Biochemist: The target is an acyl-CoA dehydrogenase from a Myxococcales bacterium, possibly just one domain, and the binder is a nanobody.

Target sequence: MIGRDTVTQKLAQVLGREAALELVARTMGEAGLETLNTPDDQLRFANALIPLGGLYEAVGRALKIQAILNGGSDDANASRA

Starting nanobody: EVQLVESGGGLVQPGGSLRLSCAASGRTSSIAIMAWFRQAPGQEREFVAGILVAFDYSLYADSVRGRFTNSRDNSKNTLYLQMNSLRAEDTAVYYCAAARPPTSPKAEGPEDYNYWGQGTLVTVSS

Predicted structure:
Amino acid sequence: MIGRDTVTQKLAQVLGREAALELVARTMGEAGLETLNTPDDQLRFANALIPLGGLYEAVGRALKIQAILNGGSDDANASRA
Amino acid sequence: EVQLVESGGGLVQPGGSLRLSCAASGRTSSIAIMAWFRQAPGQEREFVAGILVAFDYSLYADSVRGRFTNSRDNSKNTLYLQMNSLRAEDTAVYYCAAARPPTSPKAEGPEDYNYWGQGTLVTVSS
Repeated sequence: MIGRDTVTQKLAQVLGREAALELVARTMGEAGLETLNTPDDQLRFANALIPLGGLYEAVGRALKIQAILNGGSDDANASRA
Repeated sequence: EVQLVESGGGLVQPGGSLRLSCAASGRTSSIAIMAWFRQAPGQEREFVAGILVAFDYSLYADSVRGRFTNSRDNSKNTLYLQMNSLRAEDTAVYYCAAARPPTSPKAEGPEDYNYWGQGTLVTVSS
């Protein structure tokens, strides 16, 4: 299962643990996510990072590629119910 | 305790190609980003290209996008920069750099990088 801990761990390898924890919590809140358990959740998370620009955009695009490769959908309703 | 050694610089004509290598050794497991910077005479070091190691994802400065390509050797901590369609303005000393977390959100500033190689000179001239 792809999960919040795995996403946080990958982000921490770039941003450091404290910044990664804050970013994940903030971004999940802004995207309306309760979990990051599915590729679609990760796509919604990634799409929320991309507009922030800079390194956040780069990380978001990297995560988006990974989520799509794992079966996520990059259409208008990425968070399908 | 990370050492970076560049190689592959030289003299090339406009439109030509060069491939730079950067071999990393020591405690490389903590590296978040490996990057190439360049410095022309009288200028500050300029970000060229980088790779987010945990994501295997490359970043490029606008001036080199489409012409330069990062890659890494899976068996070694060696970063390559393939430089195609070279121009006179690409003439510079090219430096390999590495950063540990935490990194700046921009990642393009030389002040965010902890380890630097010695540099390799690339001259693009007729």

How does it sit?

Structural biologist: Across a mostly helical surface. Numbering sequentially along each chain, CDR2 residues Leu52, Ala54, Phe55, Tyr57 and Leu59 cover parts of target stretches Lys10 to Val14 and Leu55 to Ile65. In CDR3, Pro101 meets target Gln13, while Thr103 and Pro105 hydrogen-bond to the backbone of target Val14 and Leu55, respectively. All structures and binding effects here are calculated, and only experiments could confirm them.

Biochemist: The first trial is Lys106→Ser + Ala107→Trp in CDR3, where both old residues only graze target Leu55. What happens?

Structural biologist: Predicted affinity rises, making this the template, the design that further substitutions build on. Ser106 stays peripheral, but Trp107 lies against target Gly54, Leu55 and Ala58. A broad ring probably suits the surface those small glycine and alanine residues leave open, though neither substitution is tested alone.

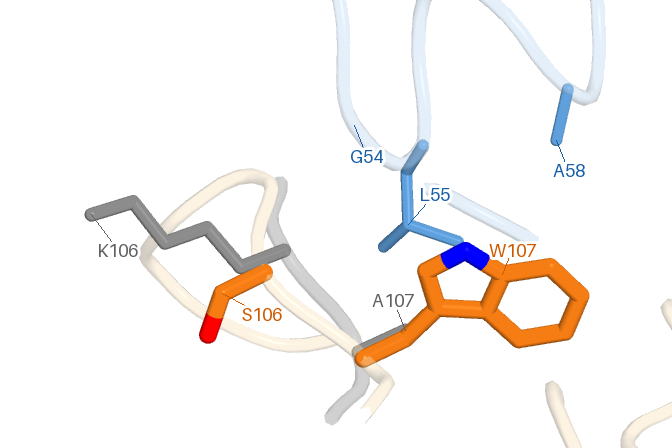
Ala107→Trp + Lys106→Ser near target Gly54, Leu55 and Ala58, with old side chains gray, new ones orange and target residues blue. Dashes in these pictures mark polar contacts in a single prediction; the text goes by what most predictions agree on, which may be fewer bonds.

Biochemist: What about Thr103→Val + Pro105→Asp? Thr103 now lacks a steady contact, while Pro105 bonds to target Leu55 and rests on Tyr56.

Structural biologist: The calculation favors the pair, and both carry forward. Val103 restores the backbone hydrogen bond to target Val14 and packs against Val14 and Leu55, whereas Asp105 only skims Leu55. Replacing a hydroxyl with a methyl beside these nonpolar residues may be what helps.

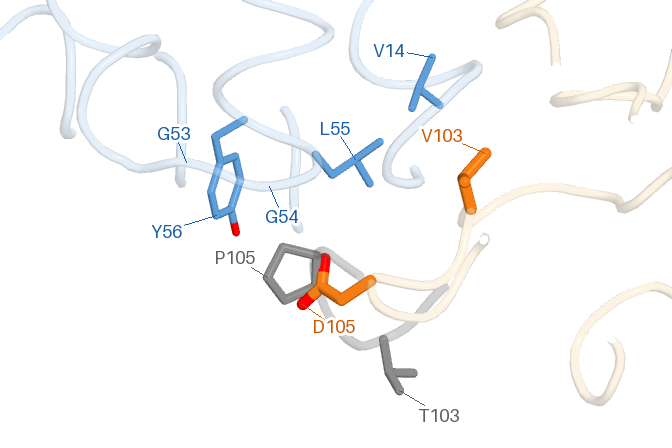
Pro105→Asp + Thr103→Val beside target Val14, Leu55 and Tyr56.

Biochemist: Next is Ala32→Pro + Leu52→Met + Trp107→Phe. Ala32, in CDR1, brushes target Gln13; Leu52 lightly touches target Val14, Ala58 and Val59; Trp107 covers target Gly54 and Leu55.

Structural biologist: Predicted affinity falls sharply, so the template stays. Pro32 and Met52 press closer to those same partners, but Phe107 misses target Gly54, and Val103 loses target Val14 packing. The smaller ring or a proline-constrained CDR1 could be responsible.

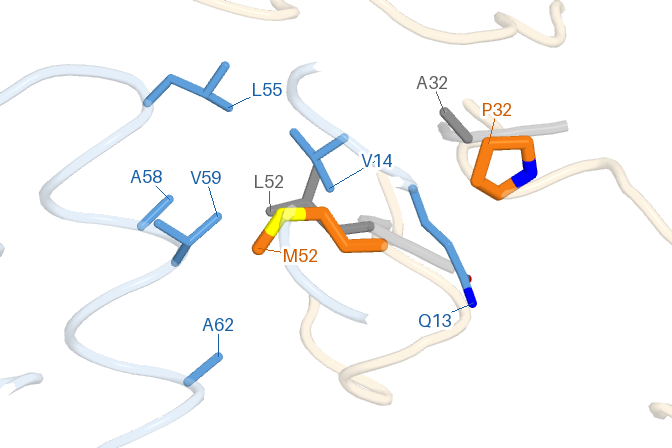
Leu52→Met + Ala32→Pro with target Gln13, Val14, Ala58 and Val59.

Biochemist: And Ala54→Phe + Pro101→Gly + Pro102→Thr? Ala54 and Pro101 contact target Gln13, and Pro102 contacts target Leu15.

Structural biologist: It is strongly disfavored by the calculation. Phe54 keeps target Gln13, Gly101 hardly reaches the target, and Thr102 trades Leu15 for a backbone bond to Val14. Val103 also loses its packing. Removing both prolines plausibly loosens CDR3.

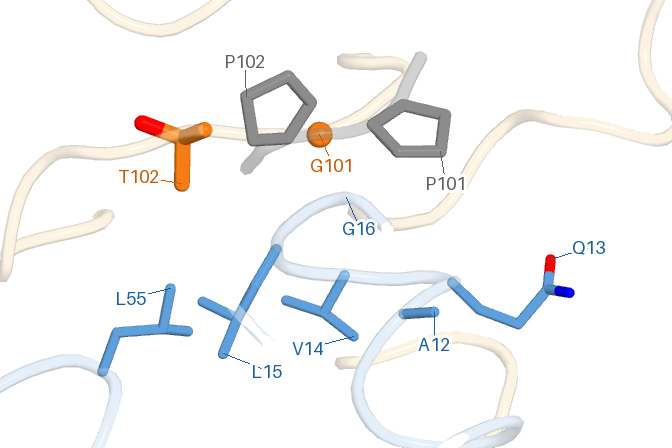
Pro102→Thr + Pro101→Gly near target Gln13, Val14 and Leu15.

Biochemist: Then Leu52→Ile + Ala54→Val + Trp107→Tyr, replacing a loose contact with target Val14, Ala58 and Val59, packing on Gln13, and the ring over Gly54 and Leu55?

Structural biologist: Predicted affinity is higher, and this becomes the template. Ile52 settles against target Val14 and Ala58, Val54 reaches Lys10 as well as Gln13, and Tyr107 keeps tryptophan's partners. Phe55 exchanges target Val14 for Gln66, and Asp105 gains a backbone bond to target Leu55. The compact branched side chains may fill gaps beside the helices, but credit is shared.

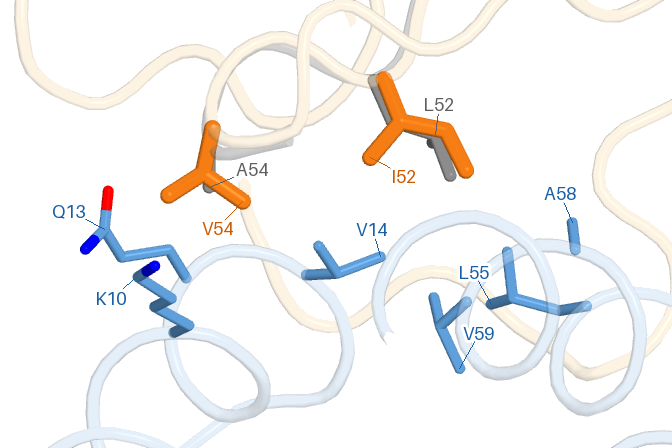
Ala54→Val + Leu52→Ile against target Lys10, Gln13, Val14 and Ala58.

Biochemist: How about Ile33→Phe + Phe55→Leu + Pro102→Leu? Ile33 grazes target Leu55, Phe55 spans target Lys10, Val59, Ala62, Leu63 and Gln66, and Pro102 meets target Leu15.

Structural biologist: Predicted affinity drops steeply. Phe33 finds no stable partner, and the binder's new Leu55 falls short of target Leu63 and Gln66. Leu102 bonds to target Val14 and packs on target Leu55, while Val103 loses both interactions. A less filled pocket and a shifted CDR3 could each contribute.

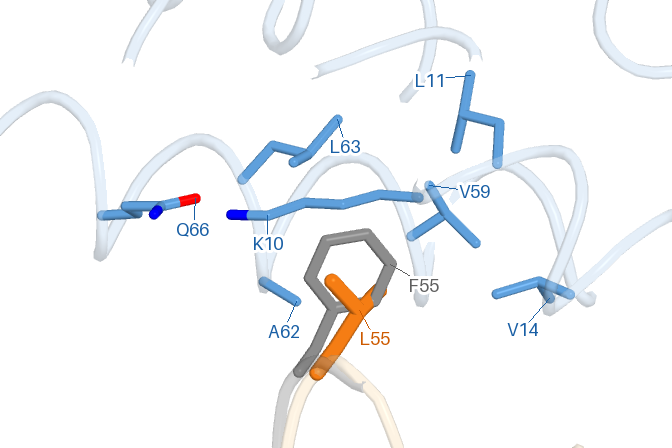
Phe55→Leu among target Lys10, Val59, Ala62, Leu63 and Gln66.

Biochemist: Consider Tyr57→Ile + Pro102→Asp. Tyr57 lies along target Ala58, Arg61, Ala62 and Ile65, and Pro102 still touches target Leu15.

Structural biologist: The calculation heavily disfavors it. Ile57 contacts target Ala58, Val59 and Ala62 but gives up Arg61 and Ile65. Asp102 leaves target Leu15 and takes over Val103's backbone bond to Val14. That exchange apparently cannot make up for losing the aromatic ring and the proline.

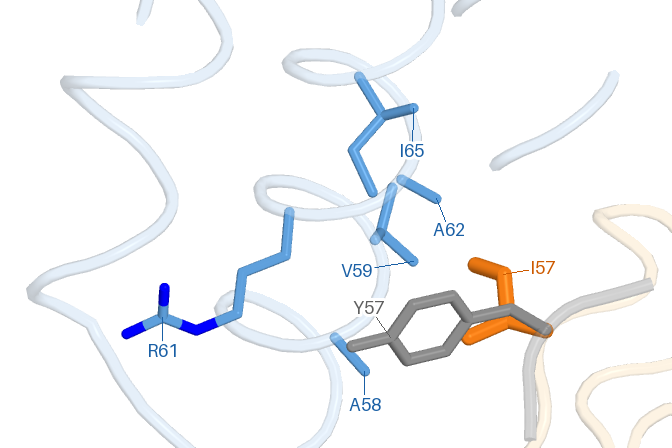
Tyr57→Ile along target Ala58, Val59, Arg61, Ala62 and Ile65.

Biochemist: What of Val103→Ala + Asp105→Ser? Val103 bonds to target Val14 and packs on Leu55; Asp105 bonds to target Leu55 and rests on Tyr56.

Structural biologist: Predicted affinity is essentially unchanged, and the template stands. Ala103 packs on target Val14 instead of Leu55, Ser105 keeps Tyr56, and both hydrogen bonds survive. They use main-chain atoms, which probably explains the tolerance.

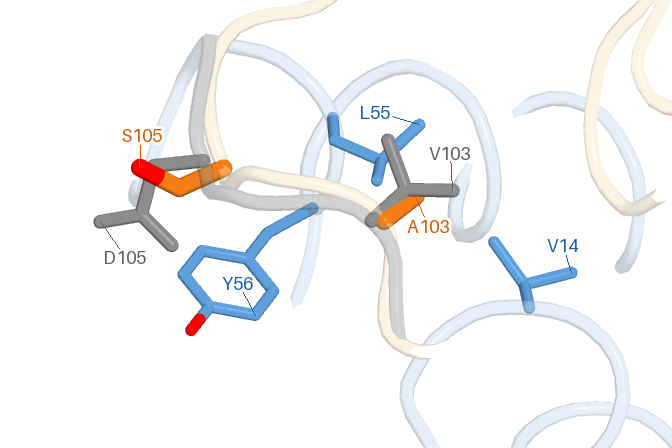
Asp105→Ser + Val103→Ala beside target Val14, Leu55 and Tyr56.

Biochemist: And Phe55→Met + Asp105→Phe, changing the ring that reaches target Leu63 and Gln66 and the residue on target Leu55 and Tyr56?

Structural biologist: The calculation has no real preference, so neither is adopted. Met55 retains all of phenylalanine's partners except target Gln66; its length may let it reach Leu63 where leucine cannot. Phe105 keeps its predecessor's contacts and adds target Gly53 and Gly54, though gains and losses might cancel.

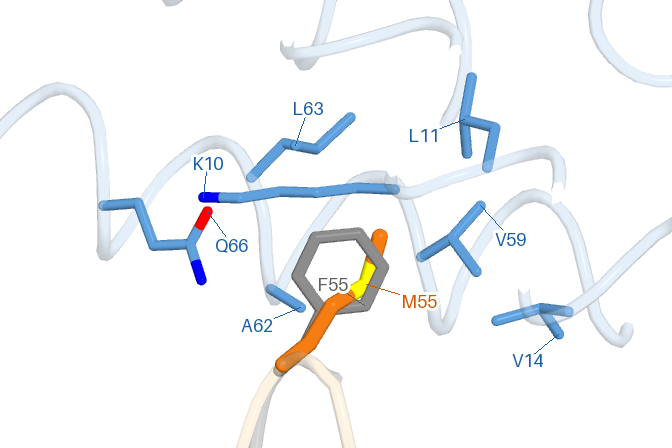
Phe55→Met with target Lys10, Val59, Ala62, Leu63 and Gln66.

Biochemist: Now Ile52→Val + Pro101→Ser. Ile52 packs on target Val14 and Ala58, and Pro101 on target Gln13 and Val14.

Structural biologist: Predicted affinity is lower. The shorter Val52 only brushes target Val14, and Ser101 hydrogen-bonds to the backbone of target Ala12 and Gln13. Such bonds compete with water and may not repay the lost packing.

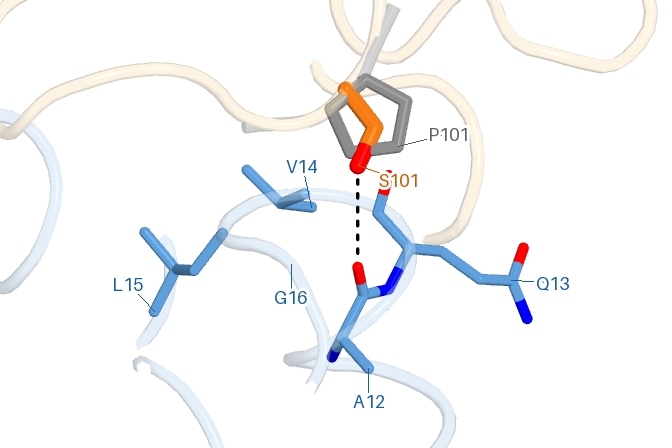
Pro101→Ser near target Ala12, Gln13 and Val14.

Biochemist: What about Ala32→Ser + Phe55→Leu? Ala32 skims target Gln13 and Val14, and Phe55 occupies its pocket between the helices.

Structural biologist: Predicted affinity falls a long way. Ser32 touches as lightly as alanine, leucine again misses target Leu63 and Gln66, and Ile52 loses target Val14. That points toward the leucine, without clearing the serine.

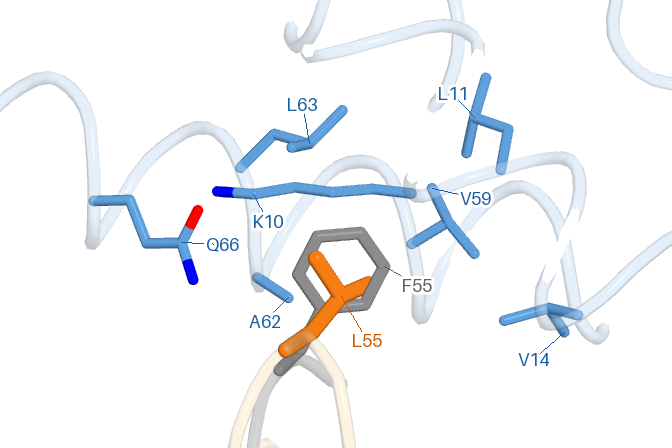
Phe55→Leu facing target Lys10, Val59, Ala62, Leu63 and Gln66.

Biochemist: Take Val54→Thr + Pro101→Arg + Tyr107→Glu. The old residues pack on target Lys10 and Gln13, Gln13 and Val14, and Gly54 and Leu55, respectively.

Structural biologist: This set is disfavored by the calculation. Thr54 hydrogen-bonds to target Lys10, Arg101 to Gln13, and Glu107 to the backbone of Leu55. However, packing on target Lys10 by position 54 and on Gly54 by position 107 disappears. Shedding water from these polar groups may cost more than their bonds return.

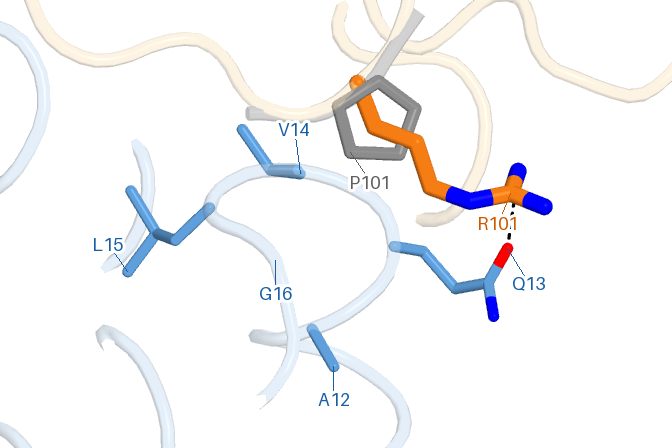
Pro101→Arg beside target Gln13 and Val14.

Biochemist: And Ile52→Leu + Phe55→Val, where Ile52 sits on target Val14 and Ala58 and Phe55 extends to target Leu63 and Gln66?

Structural biologist: Predicted affinity is much lower. Leu52 makes only glancing contacts, Val55 keeps just target Lys10 and Ala62, and Asp105 loses its hold on target Leu55 and Tyr56. Valine seems too short for this pocket.

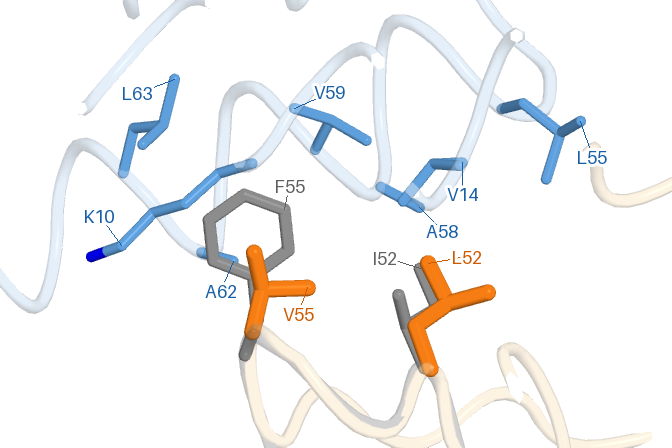
Phe55→Val + Ile52→Leu among target Lys10, Val14, Ala58, Ala62 and Leu63.

Biochemist: How does Tyr57→Phe + Asp105→Pro fare? Tyr57 covers target Ala58, Arg61, Ala62 and Ile65, while Asp105 engages target Leu55 and Tyr56.

Structural biologist: Predicted affinity holds about level, and the template is retained. Both replacements keep those contacts, although Phe55 loses target Gln66. The tyrosine hydroxyl and the aspartate charge both look dispensable.

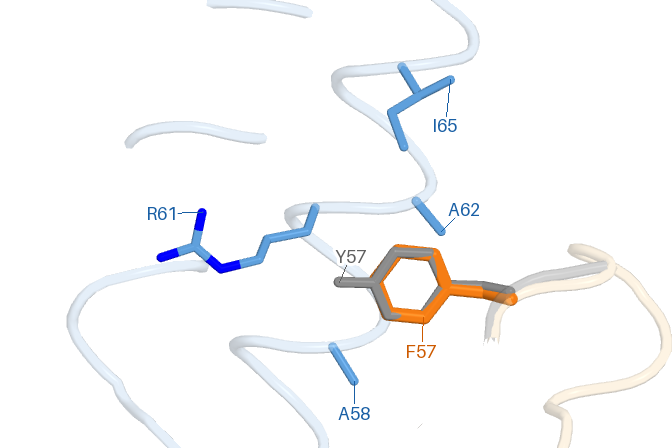
Tyr57→Phe along target Ala58, Arg61, Ala62 and Ile65.

Biochemist: Then Val54→Lys + Phe55→Ile? Val54 touches target Lys10 and Gln13, next to Phe55 in its pocket.

Structural biologist: The pair is strongly disfavored by the calculation, which yields no reliable binding arrangement, so contacts cannot explain it. Repulsion from target Lys10 and a poorly filled pocket are only guesses.

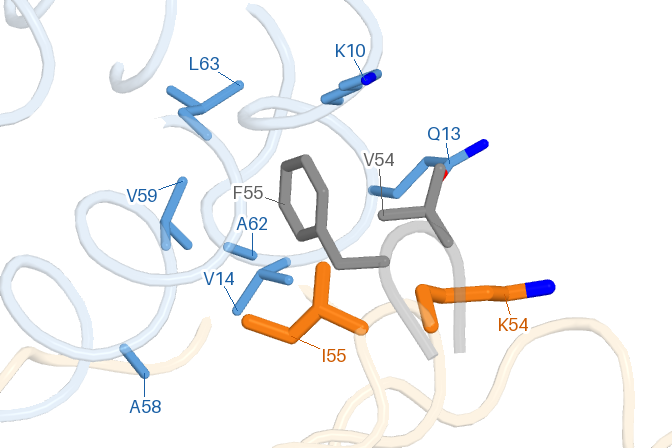
Phe55→Ile + Val54→Lys near target Lys10, Gln13, Ala62 and Leu63.

Biochemist: What about Ala32→Phe + Ser104→Met? Ala32 lightly touches target Gln13 and Val14, and Ser104 grazes target Leu55.

Structural biologist: Predicted affinity falls markedly. Met104 stays peripheral. Phe32 packs on target Val14 and Leu55, but Ile52 and Pro101 lose Val14, and Pro102 loses Leu15. The bulky ring may crowd out its neighbors.

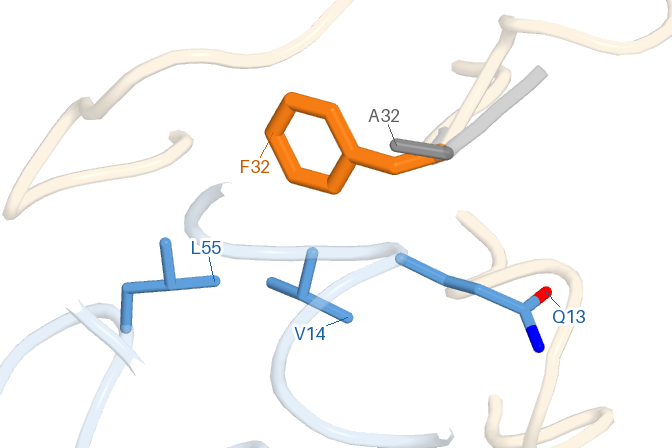
Ala32→Phe with target Gln13, Val14 and Leu55.

Biochemist: Which design comes out best overall?

Structural biologist: The template from the fifth trial, carrying Leu52→Ile + Ala54→Val + Thr103→Val + Pro105→Asp + Lys106→Ser + Ala107→Tyr. Its predicted affinity is far higher than the starting design's, and its interface is modelled with confidence.

Final nanobody: EVQLVESGGGLVQPGGSLRLSCAASGRTSSIAIMAWFRQAPGQEREFVAGIIVVFDYSLYADSVRGRFTNSRDNSKNTLYLQMNSLRAEDTAVYYCAAARPPVSDSYEGPEDYNYWGQGTLVTVSS

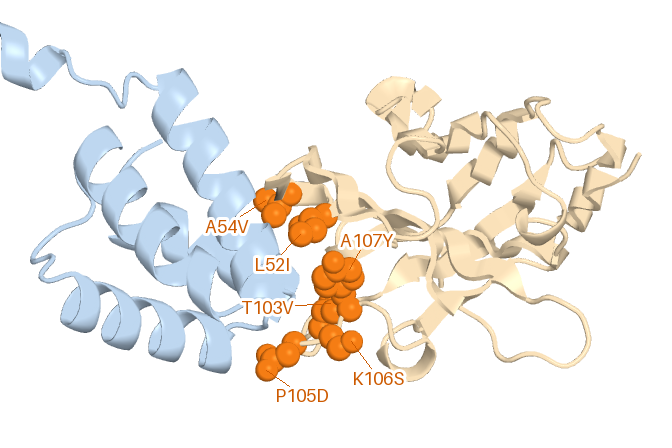
The final complex, with the target pale blue, the binder pale orange and side chains that differ from the start as orange spheres.

Biochemist: So what does this target want from a binder?

Structural biologist: The predictions favor close, largely nonpolar packing, although every trial combines substitutions, so individual preferences are inferred. In CDR2, they favor isoleucine at 52, valine at 54, phenylalanine or perhaps methionine at 55 to reach target Leu63, and an aromatic ring at 57 along target Arg61 and Ile65.

In CDR3, they favor prolines at 101 and 102, a small nonpolar residue at 103, and tyrosine or tryptophan at 107 over target Gly54 and Leu55. Positions 103 and 105 supply backbone bonds to target Val14 and Leu55, with 105 accepting varied side chains.

They argue against leucine, isoleucine or valine at binder position 55, replacing the prolines or Ala32, and trading snug packing for polar side chains, even when those add hydrogen bonds.